# Mutating a minibinder against a YjbQ family protein

The starting design was a 70-residue minibinder that laid two helices against a YjbQ family protein from Thermoprotei. None of the binders described here was made or assayed, so their structures and binding effects are all predictions.

Target sequence: MVTLITLESCGKGVYDITPRILEIVEKSGKNDGVVVVSSLSPLTAIITIEYESRLLGDLLKLIDELPVKDPYLQISLFPRSIALPLVNGDLELGSFQQVALLDLNADKGERKVGVTIL

Starting binder: NEIRAILEDEERKKRQLYKDAIFAEEYLIRKAEKYGSDSESAKKLLREAFENVVKRKKELGEVQIALANV

Co-folded model of the target and the binder:
């Protein structure tokens, strides 16, 4: 069963979706397993990162400095889905990692993310 | 009334953002308890998470005040 997250994007950026994933896990009642997180909108990807303002800015700058400017090529460098261990009700991502949506769309709008707990 | 409907929609959105900020801070506190929080990176993450909770609470309060005056 896939649970959908709909989030409002303000355009190109990195959006922390960890809270929404944790809410879904909590409501599921599952404490152990695998959580698969999938980007379901064009020009979006799922990454793990320390959600810290300077690091996020550096990531976006790195993308802007790529020799290829086509965002469809740029986004292909990042995963569309990731699988995360669920252990004792919490995500096992390494210390201080959060799950984020990387969004290369210029326009504001809704983006969709799928969460599957196995 | 159109203004009330707009503000009610804004309150719902700000309430979700506040809830998200609390979940994020609680998650980082659990990670700090597990891994320690002495690094500059950990301290900055925790500070930013707390600041975001304060910001989202203020934003929600502002919309709630505006609703009360409609």
């Amino acid at each position: 069963m896939v649970t959908l997250i709909t989030l409002e994007s303000c355009g190109k950026g990195v959006y922390d979706i960890t809270p929404r994933i944790l809410e879904i896990v909590e409501k599921s009642g599952k404490n152990d397993g695998v959580v698969v997180v999938s980007s379901l909108s064009p020009l979006t990807a799922i990454i793990t990162i320390e959600y810290e303002s300077r690091l996020l800015g550096d990531l976006l700058k790195l993308i802007d400095e790529l020799p290829v400017k086509d965002p469809y090529l740029q986004i292909s460098l990042f995963p569309r889905s990731i699988a995360l261990p669920l252990v004792n009700g919490d995500l096992e991502l390494g210390s201080f990692q959060q799950v984020a949506l990387l969004d290369l769309n210029a326009d504001k709008g809704e983006r969709k993310v799928g969460v599957t707990i196995l | 009334n159109e203004i009330r409907a707009i503000l009610e929609d804004e309150e719902r959105k700000k309430r979700q953002l506040y809830k998200d900020a609390i979940f994020a801070e609680e998650y980082l506190i659990r990670k700090a308890e597990k891994y320690g929080s002495d690094s500059e990176s950990a301290k900055k993450l925790l500070r930013e998470a707390f600041e975001n909770v304060v910001k989202r609470k203020k934003e929600l309060g502002e919309v709630q005040i505006a609703l009360a005056n409609v």

On the binder's first helix, Y27 sat among target T18, L22, D90 and Q98, while basic side chains paired with target E8, E23, D90 and E92. The second helix ran along target E50 to S53, and both helices touched target F96. Every mutation below was in the binder and was compared with the working design, the best one at that point.

## Step 1: A42→M + E48→Q

A42 rested on target F96, and E48 hydrogen-bonded to the side chain and backbone of target S53. After these mutations, the binder showed a loss in predicted affinity. M42 still touched F96, but Q48 had no stable partner, and binder Y27 and L28 lost their packing against target Q98. The missing hydrogen bonds probably contributed.

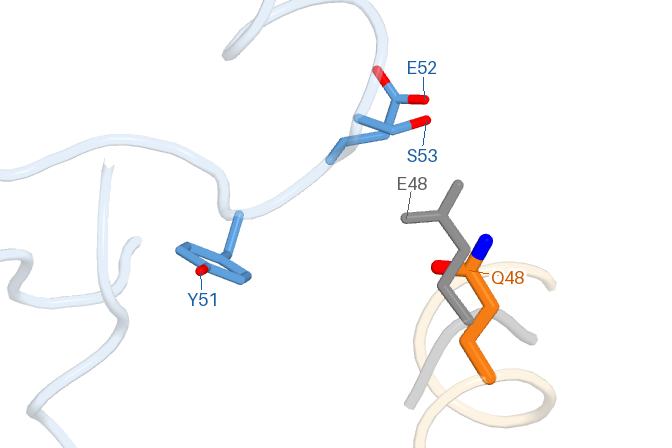
E48→Q beside target Y51, E52 and S53, with the old side chain gray, the new one orange and target residues blue. Only one of the repeated predictions is pictured each time, with dashes for its possible hydrogen bonds; the text counts only contacts that most of the models share.

## Step 2: Q16→R + K44→T

Q16 grazed target R20 and E23, while K44 paired with target E52 but lay near the positive target R54. In this variant, the binder's modelled hold was stronger, and both mutations were kept. R16 formed a salt bridge with E23 and leaned on R20 despite their shared charge. T44 stayed against E52 without the salt bridge. The new ion pair, relief from R54 repulsion, or both may have helped.

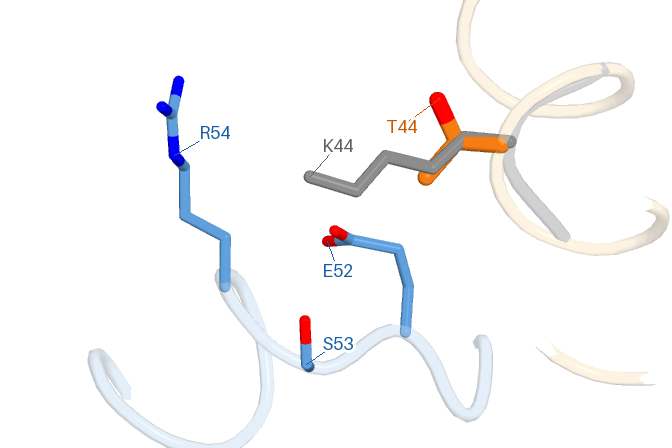
K44→T beside target E52, S53 and R54.

## Step 3: R16→D + D20→E

R16 paired with target E23, and D20 lay against target P19 and R20. This variant's computed affinity fell far below the working design's. E20 gained a salt bridge to R20, but D16 made no lasting contact, plausibly because a short acid could not replace arginine beside E23.

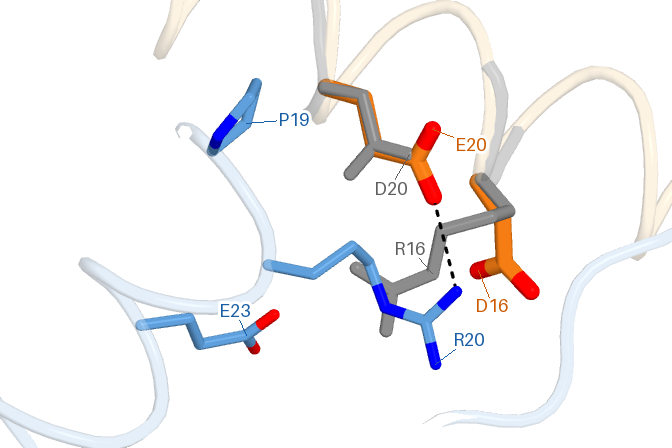
R16→D and D20→E beside target P19, R20 and E23.

## Step 4: K19→L + R30→E

K19 and R30 formed salt bridges with target E23 and D90, respectively. Here the mutations lowered predicted binding. L19 found no steady partner, and E30 put a negative charge beside D90. Both changes seem to have spoiled the charge match with this acidic surface.

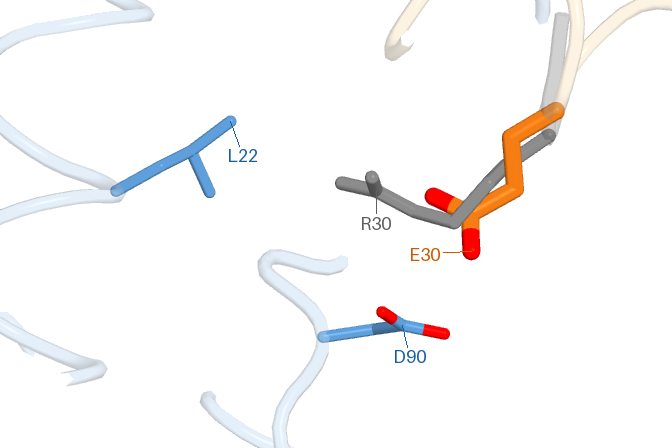
R30→E beside target L22 and D90.

## Step 5: R16→Y + K31→S

R16 engaged target R20 and E23, while K31 reached target D90, E92, F96 and the L91 backbone. After these mutations, expected affinity dropped sharply. The binder adopted a different pose, with Y16 against target P42, L43 and Y72, and S31 against target V2. Removing two charged anchors may have undermined the original placement.

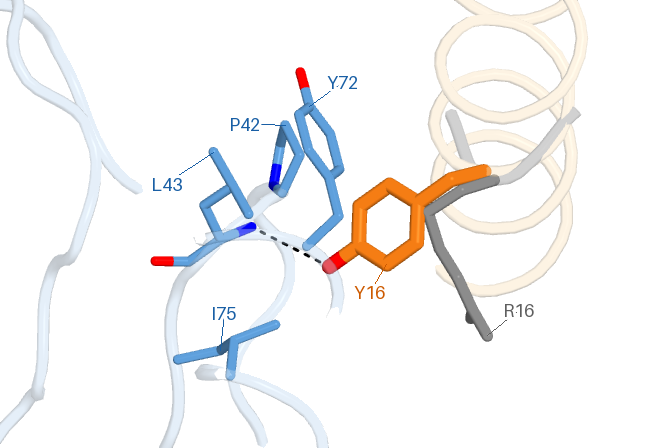
R16→Y beside target P42, L43, Y72 and I75, with the earlier binder superimposed on the variant.

## Step 6: Y27→D + L45→H

Y27 nestled among target T18, L22, D90 and Q98, and L45 among target E50, Y51, E52 and F96. In this variant, the predicted hold was far weaker. The binder could not be placed reliably, perhaps because both packing sites had received more polar side chains.

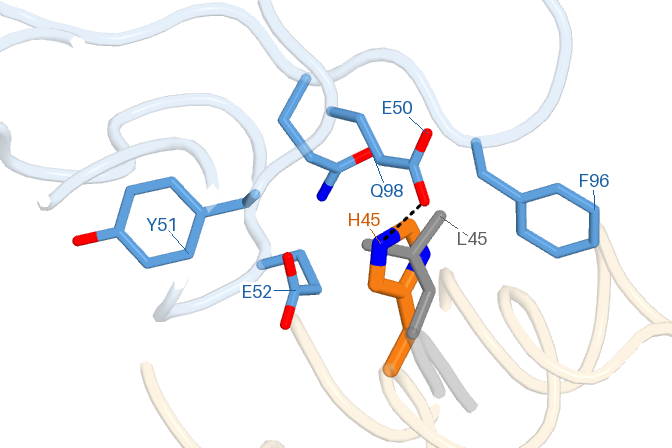
L45→H beside target E50, Y51, E52, F96 and Q98.

## Step 7: R16→K + L28→V + S41→H + L45→V

On the target, E23 paired with binder R16, Q98 touched binder L28, E50 hydrogen-bonded to binder S41, and Y51 was among the neighbours of binder L45. This variant's modelled affinity decreased. K16 lacked the salt bridge, V28 shifted to target F96, H41 turned to target E52 and L55, and V45 lost Y51. Shorter reach at positions 16, 28 and 45 could explain the decline.

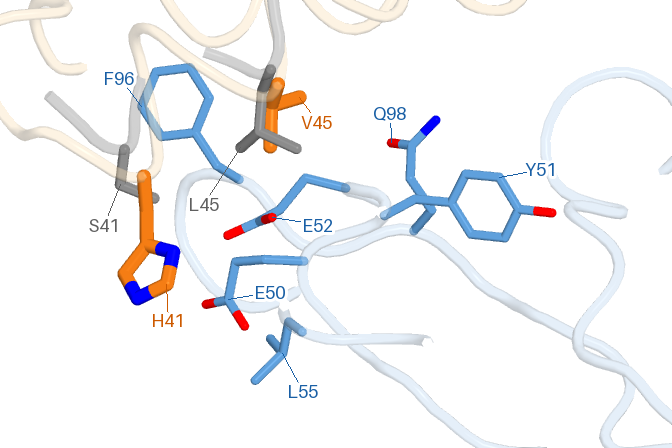
L45→V and S41→H beside target E50, Y51, E52, L55 and F96.

## Step 8: A32→I + A42→M + L45→H + E48→S

A32, A42 and L45 surrounded target F96, and E48 held target S53. Here the mutations greatly lowered computed binding, and no trustworthy pose emerged. Crowding around F96 was one possible cause, though the four effects could not be separated.

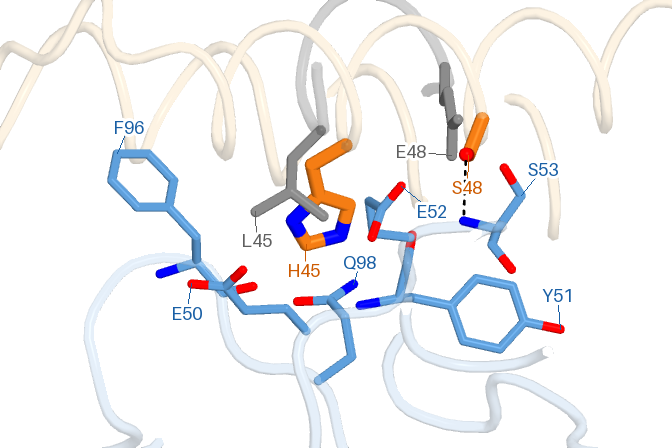
L45→H and E48→S beside target E50 to S53, F96 and Q98.

## Step 9: K19→R + D20→E + L28→G + Y35→V

K19 paired with target E23, D20 touched target P19 and R20, and L28 and Y35 met target Q98 and S95, respectively. After these mutations, the binder showed a large loss in predicted affinity, and its position was uncertain. Charges were conserved, so lost packing or glycine's tendency to loosen helices may have mattered.

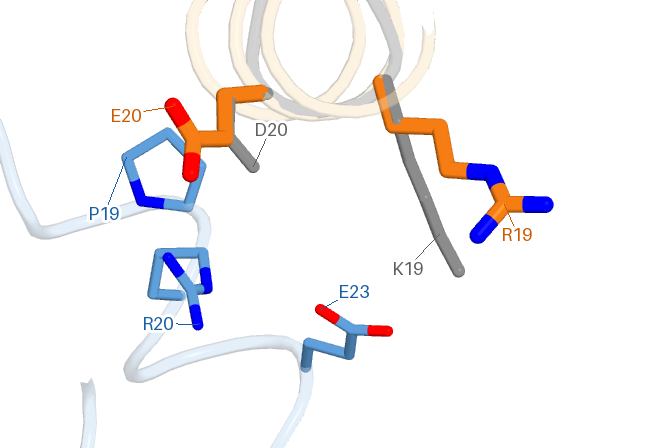
K19→R and D20→E, overlaid on the earlier pose, beside target P19, R20 and E23.

## Step 10: K34→Y + A42→F

K34 formed a salt bridge with target E92, and A42 touched target F96. In this variant, the expected hold was much weaker, with no dependable pose. Tyrosine could not supply the charge, and phenylalanine was probably too bulky beside F96.

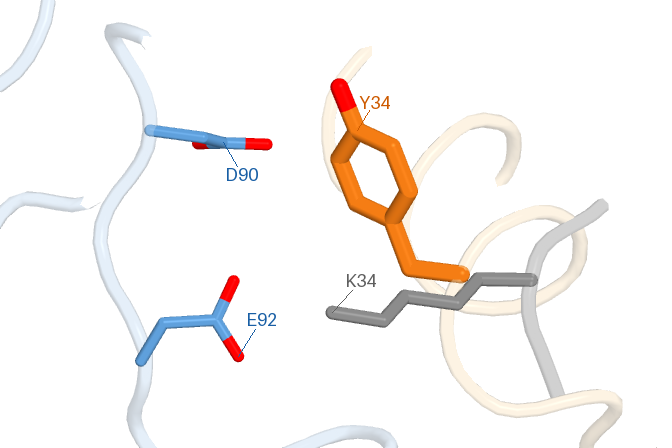
K34→Y, overlaid on the earlier pose, beside target D90 and E92.

## Step 11: I3→E + E25→R + E26→Q + F50→G

None of these residues touched the target consistently. The variant's computed affinity increased, and all four mutations entered the working design. The replacements made no steady contact either, so the interface contacts did not explain the gain.

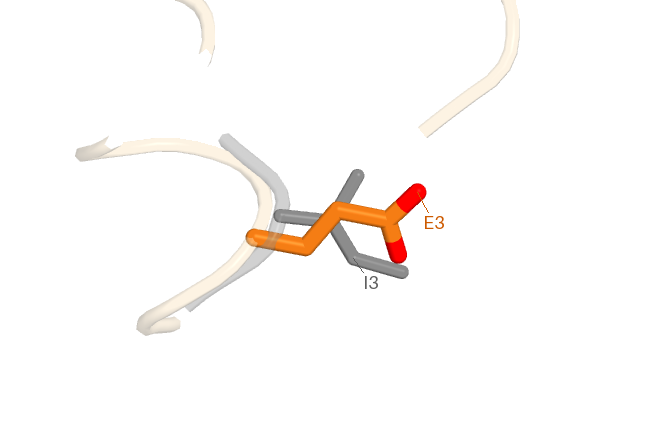
I3→E, with no target residue near enough to draw.

## Step 12: S41→Q + E48→Y

S41 hydrogen-bonded to target E50, and E48 to target S53. Here the mutations sharply lowered predicted binding. Q41 kept its bond and added packing against target E50 and F96, but Y48 disengaged, and binder L28, T44 and L45 lost contacts. As in step 1, losing the S53 bonds was a likely contributor.

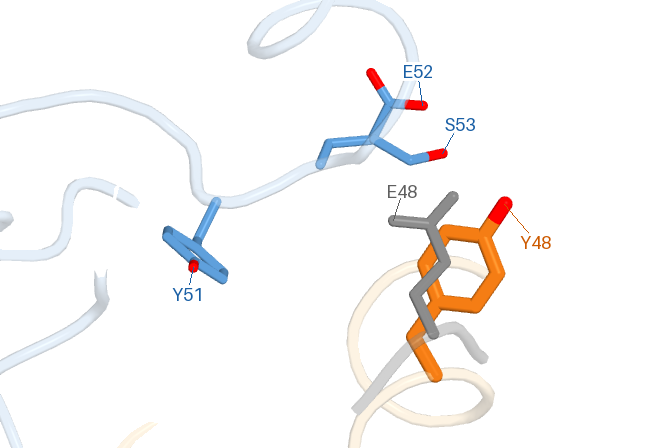
E48→Y beside target Y51, E52 and S53.

## Step 13: R16→A + Y27→W + A32→V + G36→L

R16 paired with target E23, and Y27 bonded to the target Q97 backbone. A32 rested on target F96, which binder G36 only brushed. After these mutations, modelled affinity fell steeply and no pose was convincing. A lost charge and three enlarged side chains each offered a possible cause.

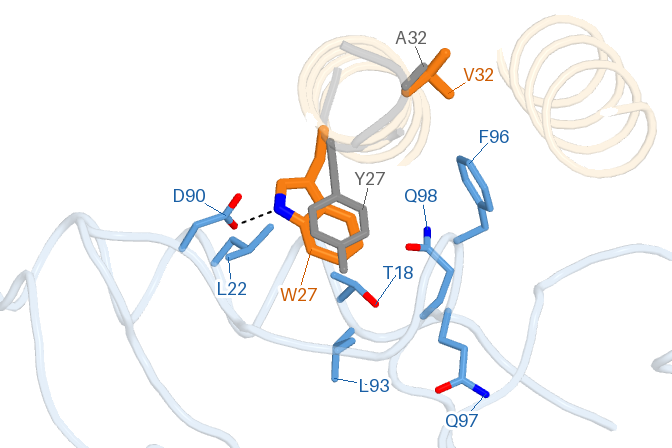
Y27→W and A32→V beside target T18, L22, D90 and F96 to Q98.

## Step 14: L45→D + E48→V

L45 lay against target E50 to E52 and F96, while E48 bonded to target S53. In this variant, the predicted hold was far weaker and the placement unresolved. Aspartate presumably suited the acidic, aromatic site poorly, and valine's side chain could not hydrogen-bond.

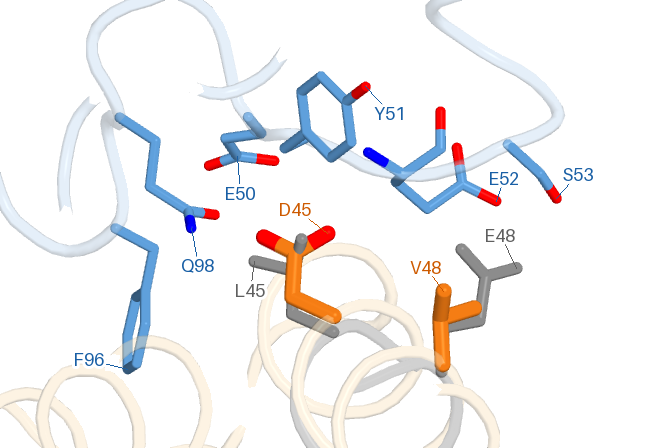
L45→D and E48→V, overlaid on the earlier pose, beside target E50 to S53, F96 and Q98.

## Step 15: F23→V + S41→A

F23 touched target P19 and L22, and S41 bonded to target E50. This variant's expected affinity increased, and it became the working design. V23 kept both neighbours, while A41 had no steady contact. Binder Y35 gained packing against target F96, and binder D20 no longer lay close to target E23. The smaller side chains may have let the helices settle better.

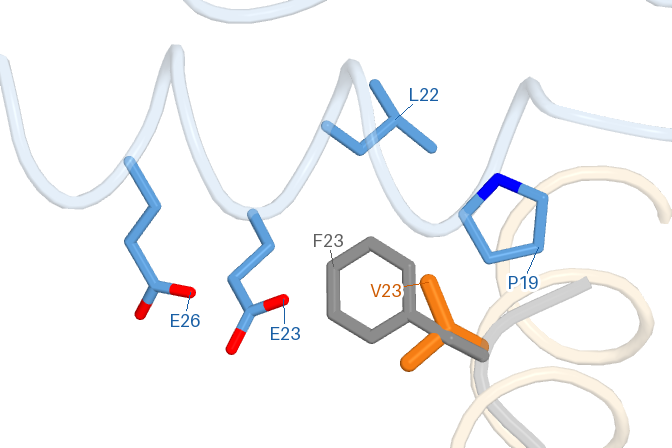
F23→V beside target P19, L22, E23 and E26.

## Step 16: K19→E + D20→E + Y35→A + E48→T

K19 paired with target E23, D20 met target P19 and R20, Y35 engaged target E92, S95 and F96, and E48 held target S53. Here the mutations greatly lowered modelled binding, leaving no reliable pose. Charge reversal beside E23 and shorter side chains at positions 35 and 48 were plausible causes.

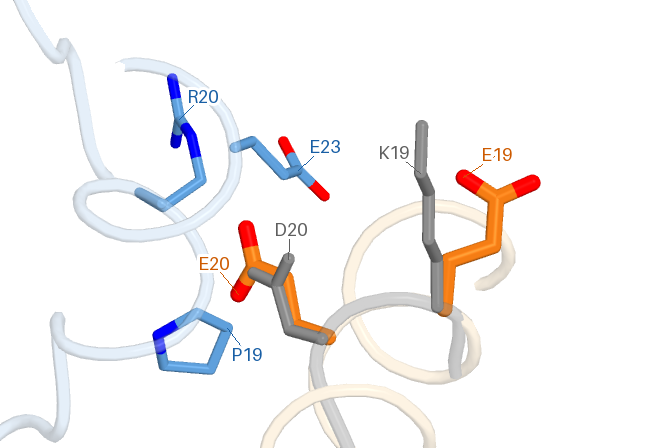
K19→E and D20→E beside target P19, R20 and E23.

## Step 17: Y27→L + A42→L

Y27 contacted target T18, L22, D90, Q97 and Q98, and A42 touched target F96. After these mutations, the binder showed a large loss in computed affinity. L27 retained only target L22. Binder L42 still met F96, but binder A32 no longer did. Leucine at 27 lacked tyrosine's reach and hydroxyl, and extra bulk at 42 may have compounded the loss.

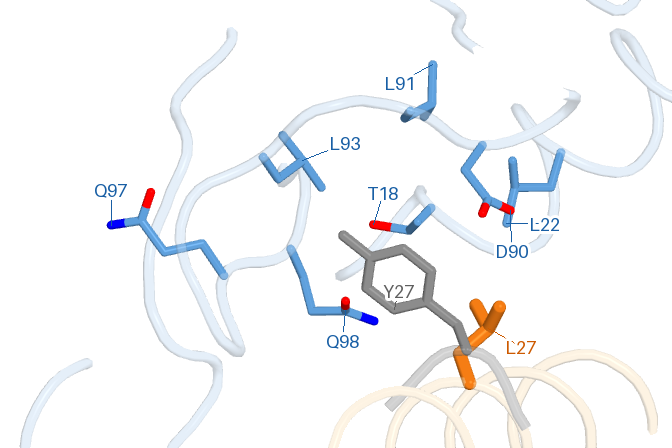
Y27→L beside target T18, L22, D90, Q97 and Q98.

## The resulting design and what the target favors

The best design came from step 15 and carried I3→E + Q16→R + F23→V + E25→R + E26→Q + S41→A + K44→T + F50→G. Its predicted binding was far better than the starting design's, and its interface was modelled with confidence.

Final binder: NEERAILEDEERKKRRLYKDAIVARQYLIRKAEKYGSDSEAAKTLLREAGENVVKRKKELGEVQIALANV

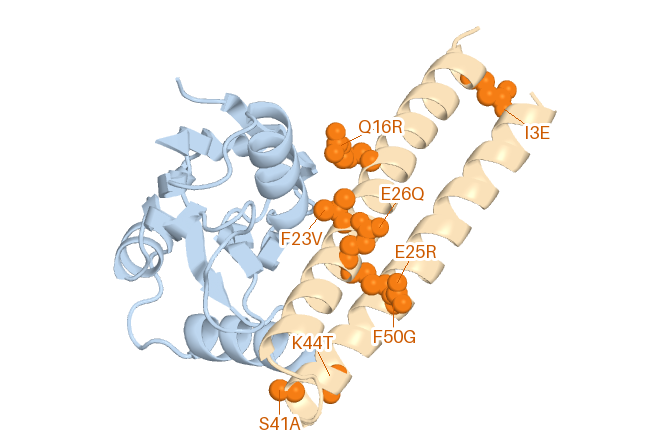
The final complex, with the target pale blue, the binder pale orange and side chains that differ from the start as orange spheres.

Because mutations always came in groups, preferences at single positions remain inferences. Along the binder's first helix, the predictions favored positive side chains facing target acids: R16 and K19 at target E23, and R30, K31 and K34 at target D90 and E92. They also favored tyrosine at 27, which combined broad packing with a hydrogen bond to the target backbone, and leucine beside it at 28.

Around target F96, the preferred binder residues were small A32 and A42, aromatic Y35 and hydrophobic L45. Binder E48 supplied hydrogen bonds to target S53 despite the like charge of target E52 nearby. Smaller side chains sufficed at binder positions 23, 41 and 44. The predictions argued against acids in place of the basic anchors, added bulk at 32 or 42, polar residues at 45, and replacing Y27 or E48.